# Antibody Fv design against a pathogenicity island protein

Target, a pathogenicity island protein: MNNIKGELVNYIKNNAGTSFVEIEKVFDENAFDYKGQGAYTSAVNNNIVYWYGWNKQAFNLVSDLVNDGVIEMNICESIIYIVDGKGLNFPILKSDDVDTYHWLPVTFTISKKEMECV

Starting Fv, heavy chain (HC) and light chain (LC), each numbered sequentially: VH: QVQLVQSGAEVKKPGSSVKVSCKASGYTISLYAINWVRQAPGQGLEWMGRVLLSSGKTDYAEKFKKRVTITADKSTSTAYMELSSLRSEDTAVYYCARHSGFTYYFGYWGQGTLVTVSS VL: EIVLTQSPDFQSVTPKEKVTITCSANSAIRSVYWYQQKPDQSPKLWVHGTSRLESGVPSRFSGSGSGTDFTLTINSLEAEDAATYYCHHFDNPTFTFGGGTKVEIK

Here is the predicted structure of the unmutated complex.
Amino acid sequence: MNNIKGELVNYIKNNAGTSFVEIEKVFDENAFDYKGQGAYTSAVNNNIVYWYGWNKQAFNLVSDLVNDGVIEMNICESIIYIVDGKGLNFPILKSDDVDTYHWLPVTFTISKKEMECV
Amino acid sequence: QVQLVQSGAEVKKPGSSVKVSCKASGYTISLYAINWVRQAPGQGLEWMGRVLLSSGKTDYAEKFKKRVTITADKSTSTAYMELSSLRSEDTAVYYCARHSGFTYYFGYWGQGTLVTVSS
Amino acid sequence: EIVLTQSPDFQSVTPKEKVTITCSANSAIRSVYWYQQKPDQSPKLWVHGTSRLESGVPSRFSGSGSGTDFTLTINSLEAEDAATYYCHHFDNPTFTFGGGTKVEIK
């Protein structure tokens, strides 16, 4: 049994600006079952979708790392995902007020607080 | 730098209404909700509701939803909390708060607004 | 709906002694957040993700727990630690606070 959380954190530490597609590769390399019908959406607007197609356990792993302050989620350009060969089939979020599903592309970095100096 | 600046203290009579403002600055995208949390003297924190500044979309705590109206003015980046039919037990400090980044906790708080309800 | 129950409501503790604060949920939750509040001040985030200390929080603080039971510990109480501590959980779209635990220096 591998430590998928530790493997993911180590990957992001060494690959600043990690996409969801890159996380899927980490999951595949560790035989972690992530696929499902779930979505990771904004806590304040469920129409703003960060990613789709994972099970609850997989999304909870990532959201827990964000809420634990271990990793940070950052808005990125959709081109990052185009070079990974994958993106969501929703309109890209361009305005701050939407009432239908829109994709907000994001990447991950290690939290600045993980690397703070005294 | 994120700042939340609230309106000043108010003294109100029972049965009246109060409207507290919270001006937000230092943010770059309106994906954030402004939350309202109150604290009666010597008591704990109670979440009242929230508003998304961009759309005015709200969510209310069940306890307050019949008496509270939370609104937003996008042009001034200001949220408002109005509590009606005031009673003495509504005497409290009212805080606005915003979550940090893409997390579920409040990293930014206003200074608080004391509302005193007395005859 | 998630309800958080803190215990004790109040502790008076000799300096340098250990303080233990508990937060119990009425059903299983994945984490809590802790806030410190001093008199006449706004609350401050203190611990996030159950166990991760916010920047600037002294290492004498630690958080732990899972399921329904969560703990905030001060291993050796200092004078500046006298405050009220709240646990907090988000169950979209609602936020829930525990009742608070006031810690005083004896």
């Amino acid at each position: 049994m591998n430590n998928i959380k530790g493997e993911l954190v180590n990957y992001i530490k060494n690959n600043a600006g990690t996409s969801f597609v890159e996380i899927e590769k980490v999951f595949d390399e560790n035989a972690f079952d992530y696929k499902g019908q779930g979505a990771y959406t904004s806590a304040v607007n469920n129409n703003i979708v960060y990613w789709y197609g994972w099970n609850k356990q997989a999304f909870n792993l990532v959201s827990d790392l964000v809420n634990d302050g271990v990793i940070e989620m950052n808005i990125c350009e959709s081109i990052i995902y185009i070079v990974d060969g994958k993106g969501l089939n929703f309109p890209i979020l361009k305005s701050d007020d939407v009432d239908t599903y829109h994709w907000l592309p994001v990447t991950f970095t290690i939290s600045k607080k993980e690397m703070e100096c005294v | 730098q994120v700042q939340l600046v609230q309106s000043g203290a108010e003294v109100k009579k029972p049965g009246s209404s109060v409207k507290v403002s919270c001006k937000a600055s230092g943010y770059t995208i309106s994906l954030y909700a402004i939350n309202w949390v109150r604290q009666a003297p010597g008591q704990g924190l109670e979440w009242m509701g929230r508003v998304l500044l961009s759309s005015g979309k709200t969510d209310y705590a069940e306890k307050f939803k019949k008496r509270v109206t939370i609104t937003a003015d996008k042009s001034t980046s200001t949220a408002y909390m109005e509590l009606s039919s005031l009673r003495s037990e509504d005497t409290a400090v009212y805080y606005c708060a915003r979550h940090s980044g893409f997390t579920y906790y409040f990293g930014y708080w206003g200074q608080g607004t004391l509302v005193t309800v007395s005859s | 709906e998630i309800v958080l129950t803190q215990s004790p409501d109040f502790q008076s503790v000799t300096p340098k002694e250990k303080v233990t604060i508990t937060c119990s949920a009425n059903s299983a939750i994945r984490s809590v957040y802790w806030y410190q509040q001093k008199p006449d001040q706004s609350p401050k985030l203190w611990v996030h993700g159950t166990s991760r200390l916010e920047s600037g929080v002294p290492s004498r603080f630690s958080g732990s727990g899972s399921g329904t039971d969560f703990t905030l510990t001060i291993n050796s109480l200092e004078a500046e630690d006298a405050a009220t501590y709240y646990c907090h959980h988000f169950d979209n779209p609602t936020f829930t606070f525990g009742g608070g635990t006031k810690v005083e220096i004896k």

None of these antibodies was made or assayed; all structures and binding effects are computed predictions.

Trial 1. HC L31->M, HC F102->L and HC Y104->T together gave a large predicted loss. No reliable pose emerged. In the starting design, HC L31 only grazed the target, whereas in CDR-H3, F102 lay against target Y50, M73 and I75, and Y104 against target A43 and N67. Removing both rings plausibly cost much of the contact surface.

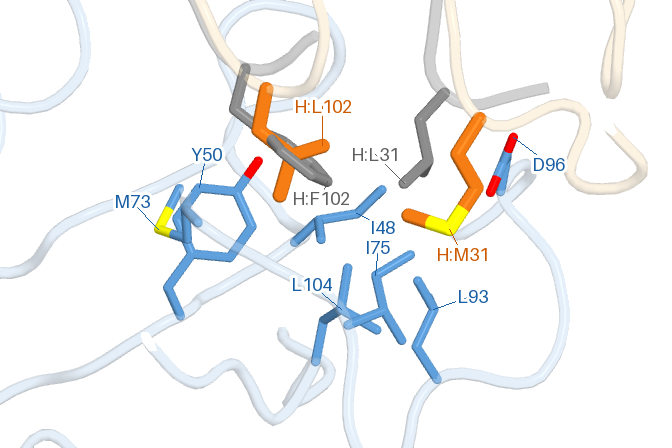
HC L31->M and HC F102->L near target Y50, M73, I75 and L93, with old side chains gray, new ones orange and target residues blue. Dashes in these pictures mark polar contacts in a single prediction; some don't hold up in repeat predictions, and the text doesn't count them.

Trial 2. LC R52->Y was predicted to be harmful. This CDR-L2 arginine had contacted target D68, hydrogen-bonded to the target G69 backbone and formed a salt bridge with target E114. Tyrosine met only target V70, and an uncharged ring probably suited the acidic surroundings less well.

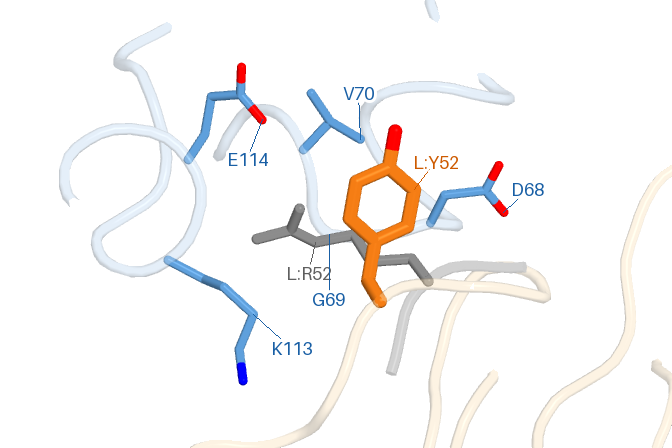
LC R52->Y with target D68, G69, V70 and E114.

Trial 3. HC S30->R, HC L52->D and HC S55->H were jointly predicted to be neutral, and were not kept. HC R30 added a salt bridge with target D96, HC D52 sat more closely against target V44, and HC H55 preserved the contact with target D97. Placing a charge beside valine may have offset the new ion pair.

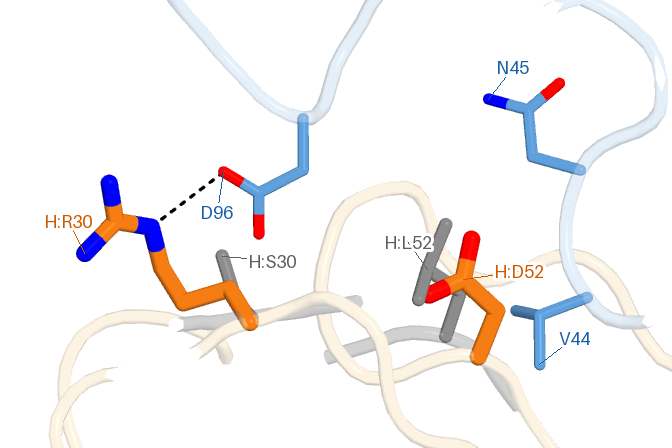
HC S30->R and HC L52->D with target V44, N45 and D96.

Trial 4. HC A33->L was predicted to be strongly deleterious. The CDR-H1 alanine had rested on target V44, and with leucine the complex could not be modelled confidently. The space probably accommodates a methyl group but not a bulky branched chain.

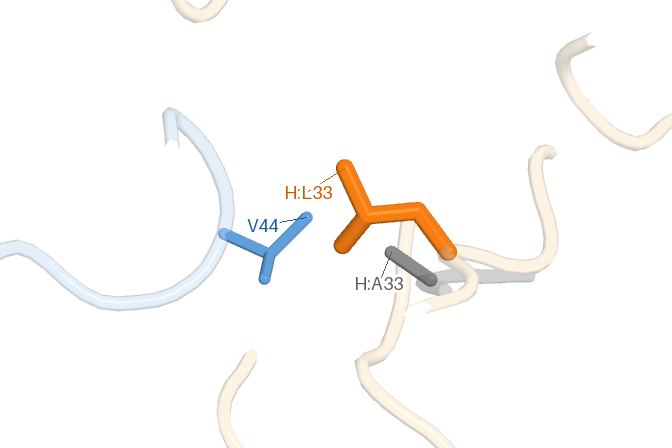
HC A33->L with target V44.

Trial 5. HC Y105->N was predicted to be harmless, but was not adopted. The CDR-H3 tyrosine had only brushed target N67, and asparagine made no persistent contact, suggesting a minor role in this pose. The HC Y104 backbone hydrogen bond to target N67 and the packing of LC R30 on target N60 also lapsed, without evident cost.

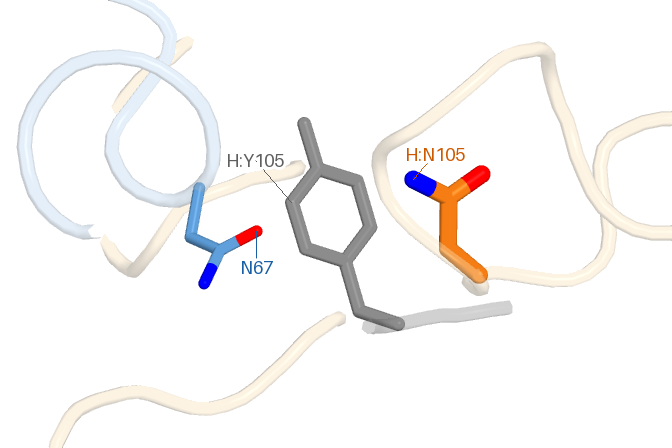
HC Y105->N with target N67.

Trial 6. Combining HC T103->M, HC Y104->G and LC R52->I produced a large predicted loss. The binding mode became uncertain. Both HC residues had contacted target N67, so the set disturbed that helix contact while removing the LC salt bridge to target E114. The individual effects could not be separated.

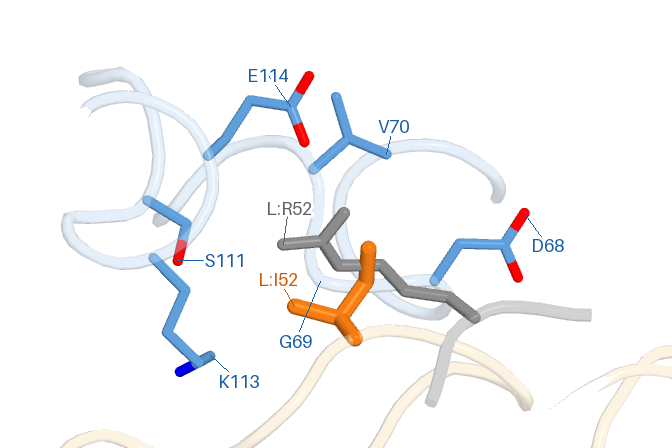
LC R52->I with target D68, G69 and E114.

Trial 7. HC S55->G, HC F102->L and LC R52->Y were predicted to be very harmful together. No dependable pose was found. The original residues had engaged target D97, the Y50/M73/I75 patch and E114, respectively. The outcome was worse than for LC R52->Y alone, implicating one or both HC replacements.

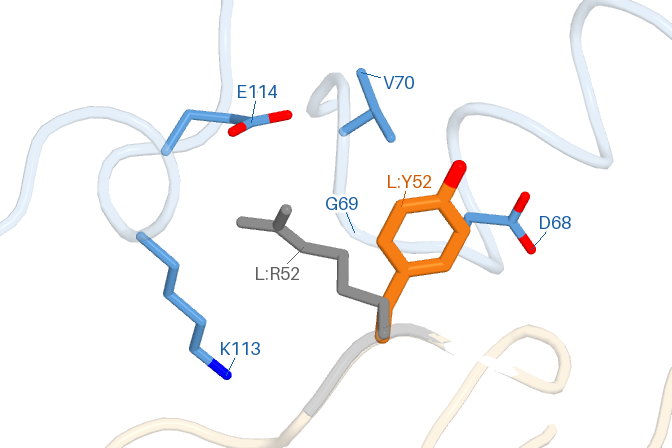
LC R52->Y, laid onto the earlier design's pose, with target D68, G69 and E114.

Trial 8. LC E54->S gave a large predicted gain, and the variant became the incumbent. The CDR-L2 glutamate had formed a salt bridge with target K113, which serine hardly reached. Elsewhere, HC H99 met target A43, and the HC G101 backbone hydrogen-bonded to target Y50 and the A43 backbone, while HC F102 left target I75. Removing a negative charge near an acidic stretch of the target may have let CDR-H3 seat better.

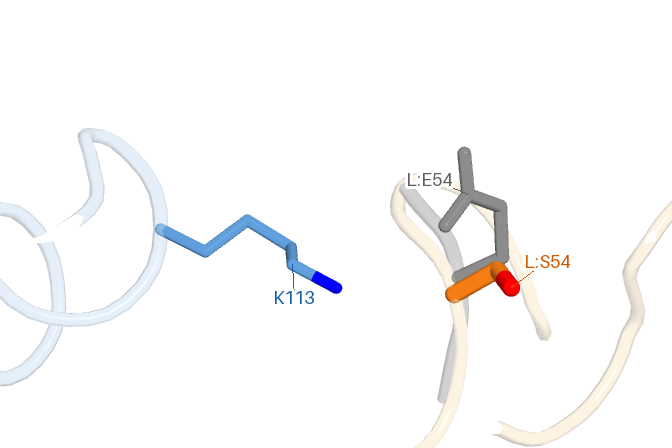
LC E54->S with target K113.

Trial 9. HC L52->S, HC H99->Q and LC L53->T were predicted to be beneficial, and all were carried into the new incumbent. HC S52 stayed against target V44, HC Q99 contacted V44 where histidine had met A43, and LC T53 lost a backbone hydrogen bond to target K113. HC A33 and L31 gained packing on target V44 and L93, and HC S54 formed a backbone hydrogen bond with target D97, although HC S55 lost that residue and the HC F102 backbone lost its bond to target N67. A closer fit around target V44 may explain the gain, but no replacement was isolated.

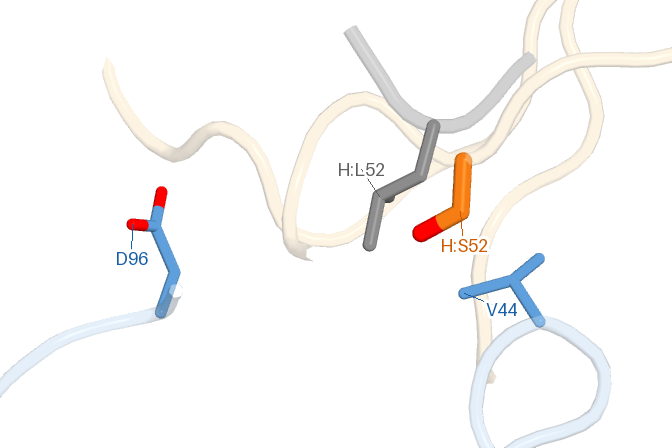
HC L52->S with target V44 and D96.

Trial 10. HC Y104->G was predicted to be highly deleterious. Tyrosine had spanned target A43 and N67 and hydrogen-bonded to N67 through its backbone; glycine held none of these contacts. The pose shifted, separating HC L31 from target L93 and HC S54 from target D96 and D97. The ring therefore appeared to help position the whole Fv.

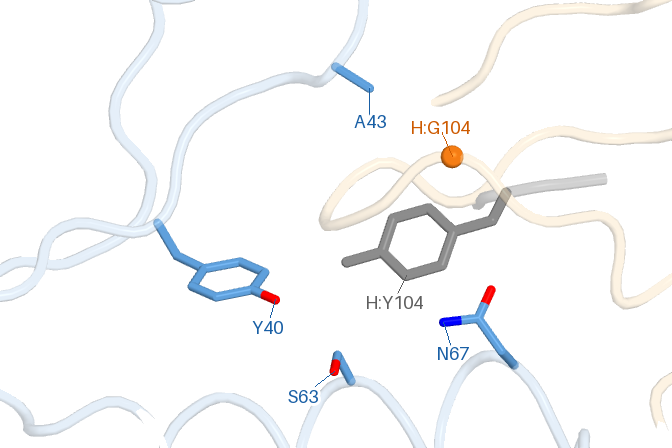
HC Y104->G with target Y40, A43, S63 and N67.

Trial 11. For HC G101->Q, HC Y105->L and LC S54->F, the result was a large predicted loss. HC Q101 kept the backbone bonds and added side-chain contacts with target Y50, and LC F54 reached target E114. However, HC L105 loosened the packing that tyrosine had by then established on target N67. HC L31 lost target L93, LC F90 lost target A43, and LC H48 lost its bond to the target N67 backbone. The added bulk may have pushed these contacts apart.

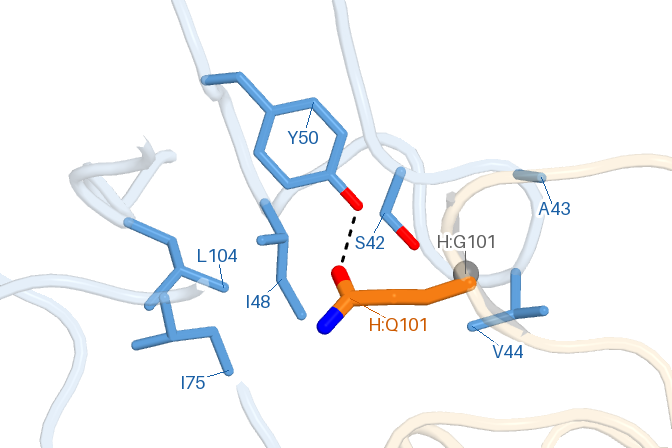
HC G101->Q with target A43, V44 and Y50.

Trial 12. HC S30->L, HC S100->Y and HC Y108->F were predicted to be harmful. Leucine touched target D96 but could not reproduce serine's hydrogen bond; HC Y100 only skimmed target I75, and HC position 108 remained out of contact. The HC K74 salt bridge to target D96 and the HC S54 bond to target D97 also disappeared. Despite new contacts with target N67 and E114, weaker polar pairing at this acidic loop was a plausible cause.

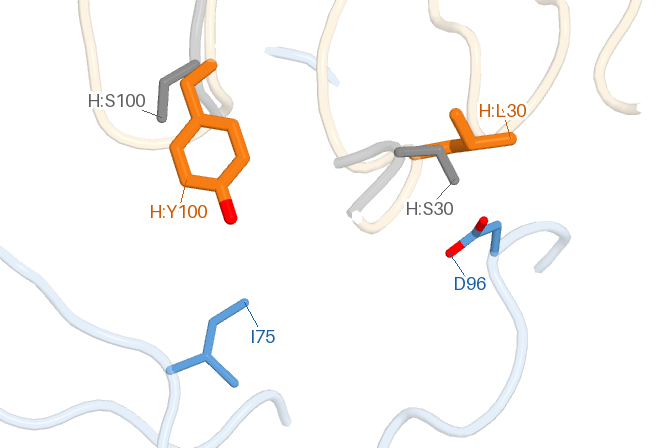
HC S30->L and HC S100->Y with target I75 and D96.

Trial 13. LC S54->N was predicted to be neutral, so serine stayed. Both residues lay at the fringe of target K113, consistent with this position tolerating small, uncharged polar side chains.

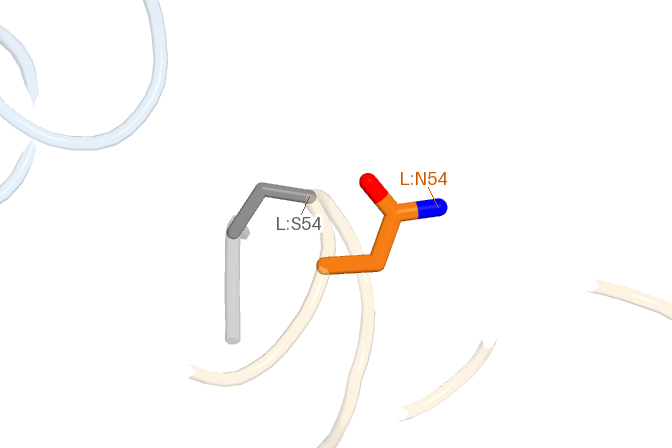
LC S54->N, with the old binder laid onto the new pose and no target residue close enough to draw.

Trial 14. LC F90->L brought a large predicted loss. The CDR-L3 phenylalanine had lain against target A43; leucine made no lasting contact, and the Fv bound in a different pose. Hydrophobicity alone seemed insufficient without the ring's reach and shape.

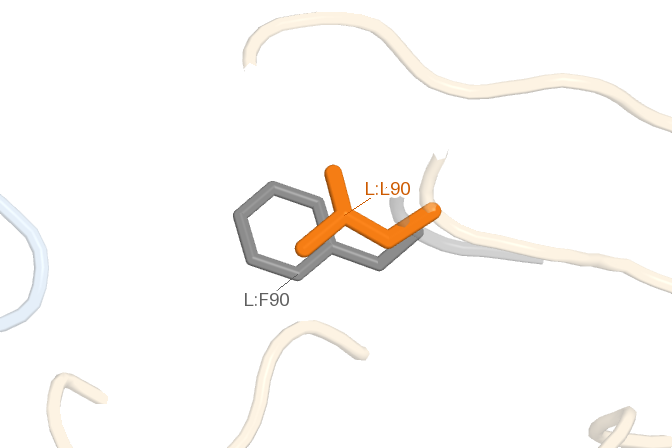
LC F90->L, with the old binder laid onto the new pose and no target residue close enough to draw.

Trial 15. HC S100->W, HC Y104->T and HC Y105->S were predicted to be severely deleterious. None of the new residues held the target, whereas both tyrosines had contacted target N67. The pose moved, and HC L31, HC K74 and LC Y33 lost contacts with target L93, D97 and N67, respectively. Losing the HC Y104 ring may have been enough, given trial 10.

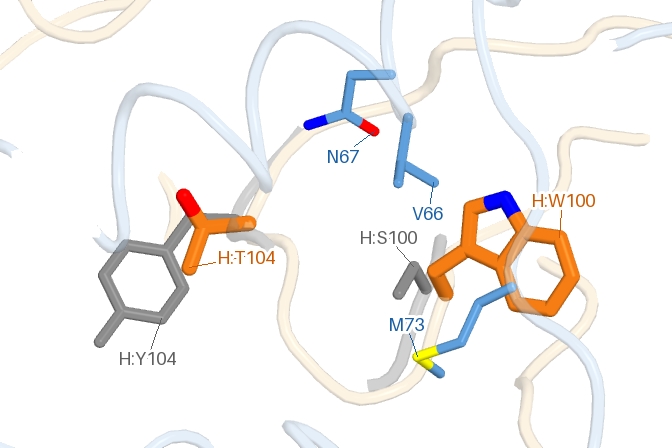
HC Y104->T and HC S100->W, with the old binder laid onto the new pose, near target V66, N67 and M73.

Trial 16. HC I29->V, HC Y105->K and LC Y33->R amounted to a predicted loss. The shorter valine no longer reached target I75, and neither basic residue replaced tyrosine's packing on target N67. HC S30 lost its hydrogen bond to target D96, and LC H48 its bonds to the target N67 and G69 backbone. New bonds from LC G49 and R52 to that same backbone apparently did not compensate.

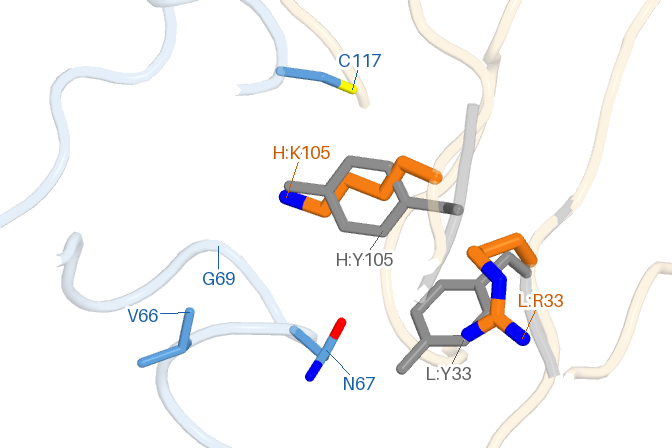
HC Y105->K and LC Y33->R with target V66, N67, G69 and C117.

The best design was that of trial 9, carrying HC L52->S, HC H99->Q, LC L53->T and LC E54->S. Its interface was modelled with confidence, and its predicted binding was far better than that of the starting Fv.

Final sequence: VH: QVQLVQSGAEVKKPGSSVKVSCKASGYTISLYAINWVRQAPGQGLEWMGRVSLSSGKTDYAEKFKKRVTITADKSTSTAYMELSSLRSEDTAVYYCARQSGFTYYFGYWGQGTLVTVSS VL: EIVLTQSPDFQSVTPKEKVTITCSANSAIRSVYWYQQKPDQSPKLWVHGTSRTSSGVPSRFSGSGSGTDFTLTINSLEAEDAATYYCHHFDNPTFTFGGGTKVEIK

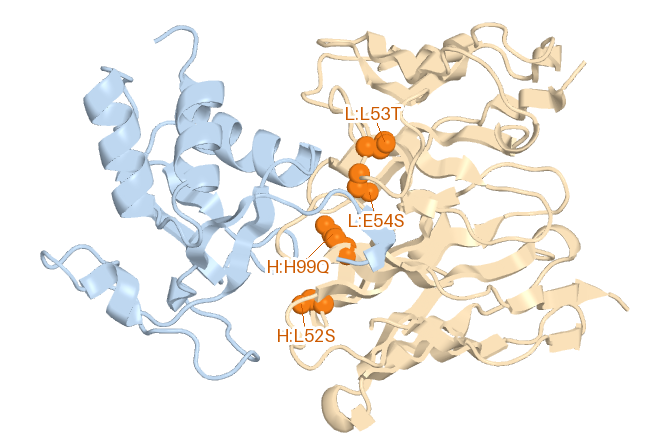
The final complex, with the target pale blue, the binder pale orange and side chains that differ from the start as orange spheres.

The predictions favored a close fit around target A43, V44 and N67, with aromatic rings at HC 104 and LC 90 and a small residue at HC 33. Single replacements supported these three most directly. Less directly, they favored HC F102 on target Y50, M73 and V106, aliphatic HC I29 and L31 on target I75 and L93, and the backbone bonds of HC G101. Acidic sites were met by polar or basic partners: HC S30, S54 and K74 at target D96 and D97, and LC R30 at target D64. LC 54 was best small and uncharged, even at the expense of a salt bridge. The changes to avoid were bulk at HC 33, loss of the central rings, glutamate at LC 54 and, on evidence from the starting pose, tyrosine in place of LC R52.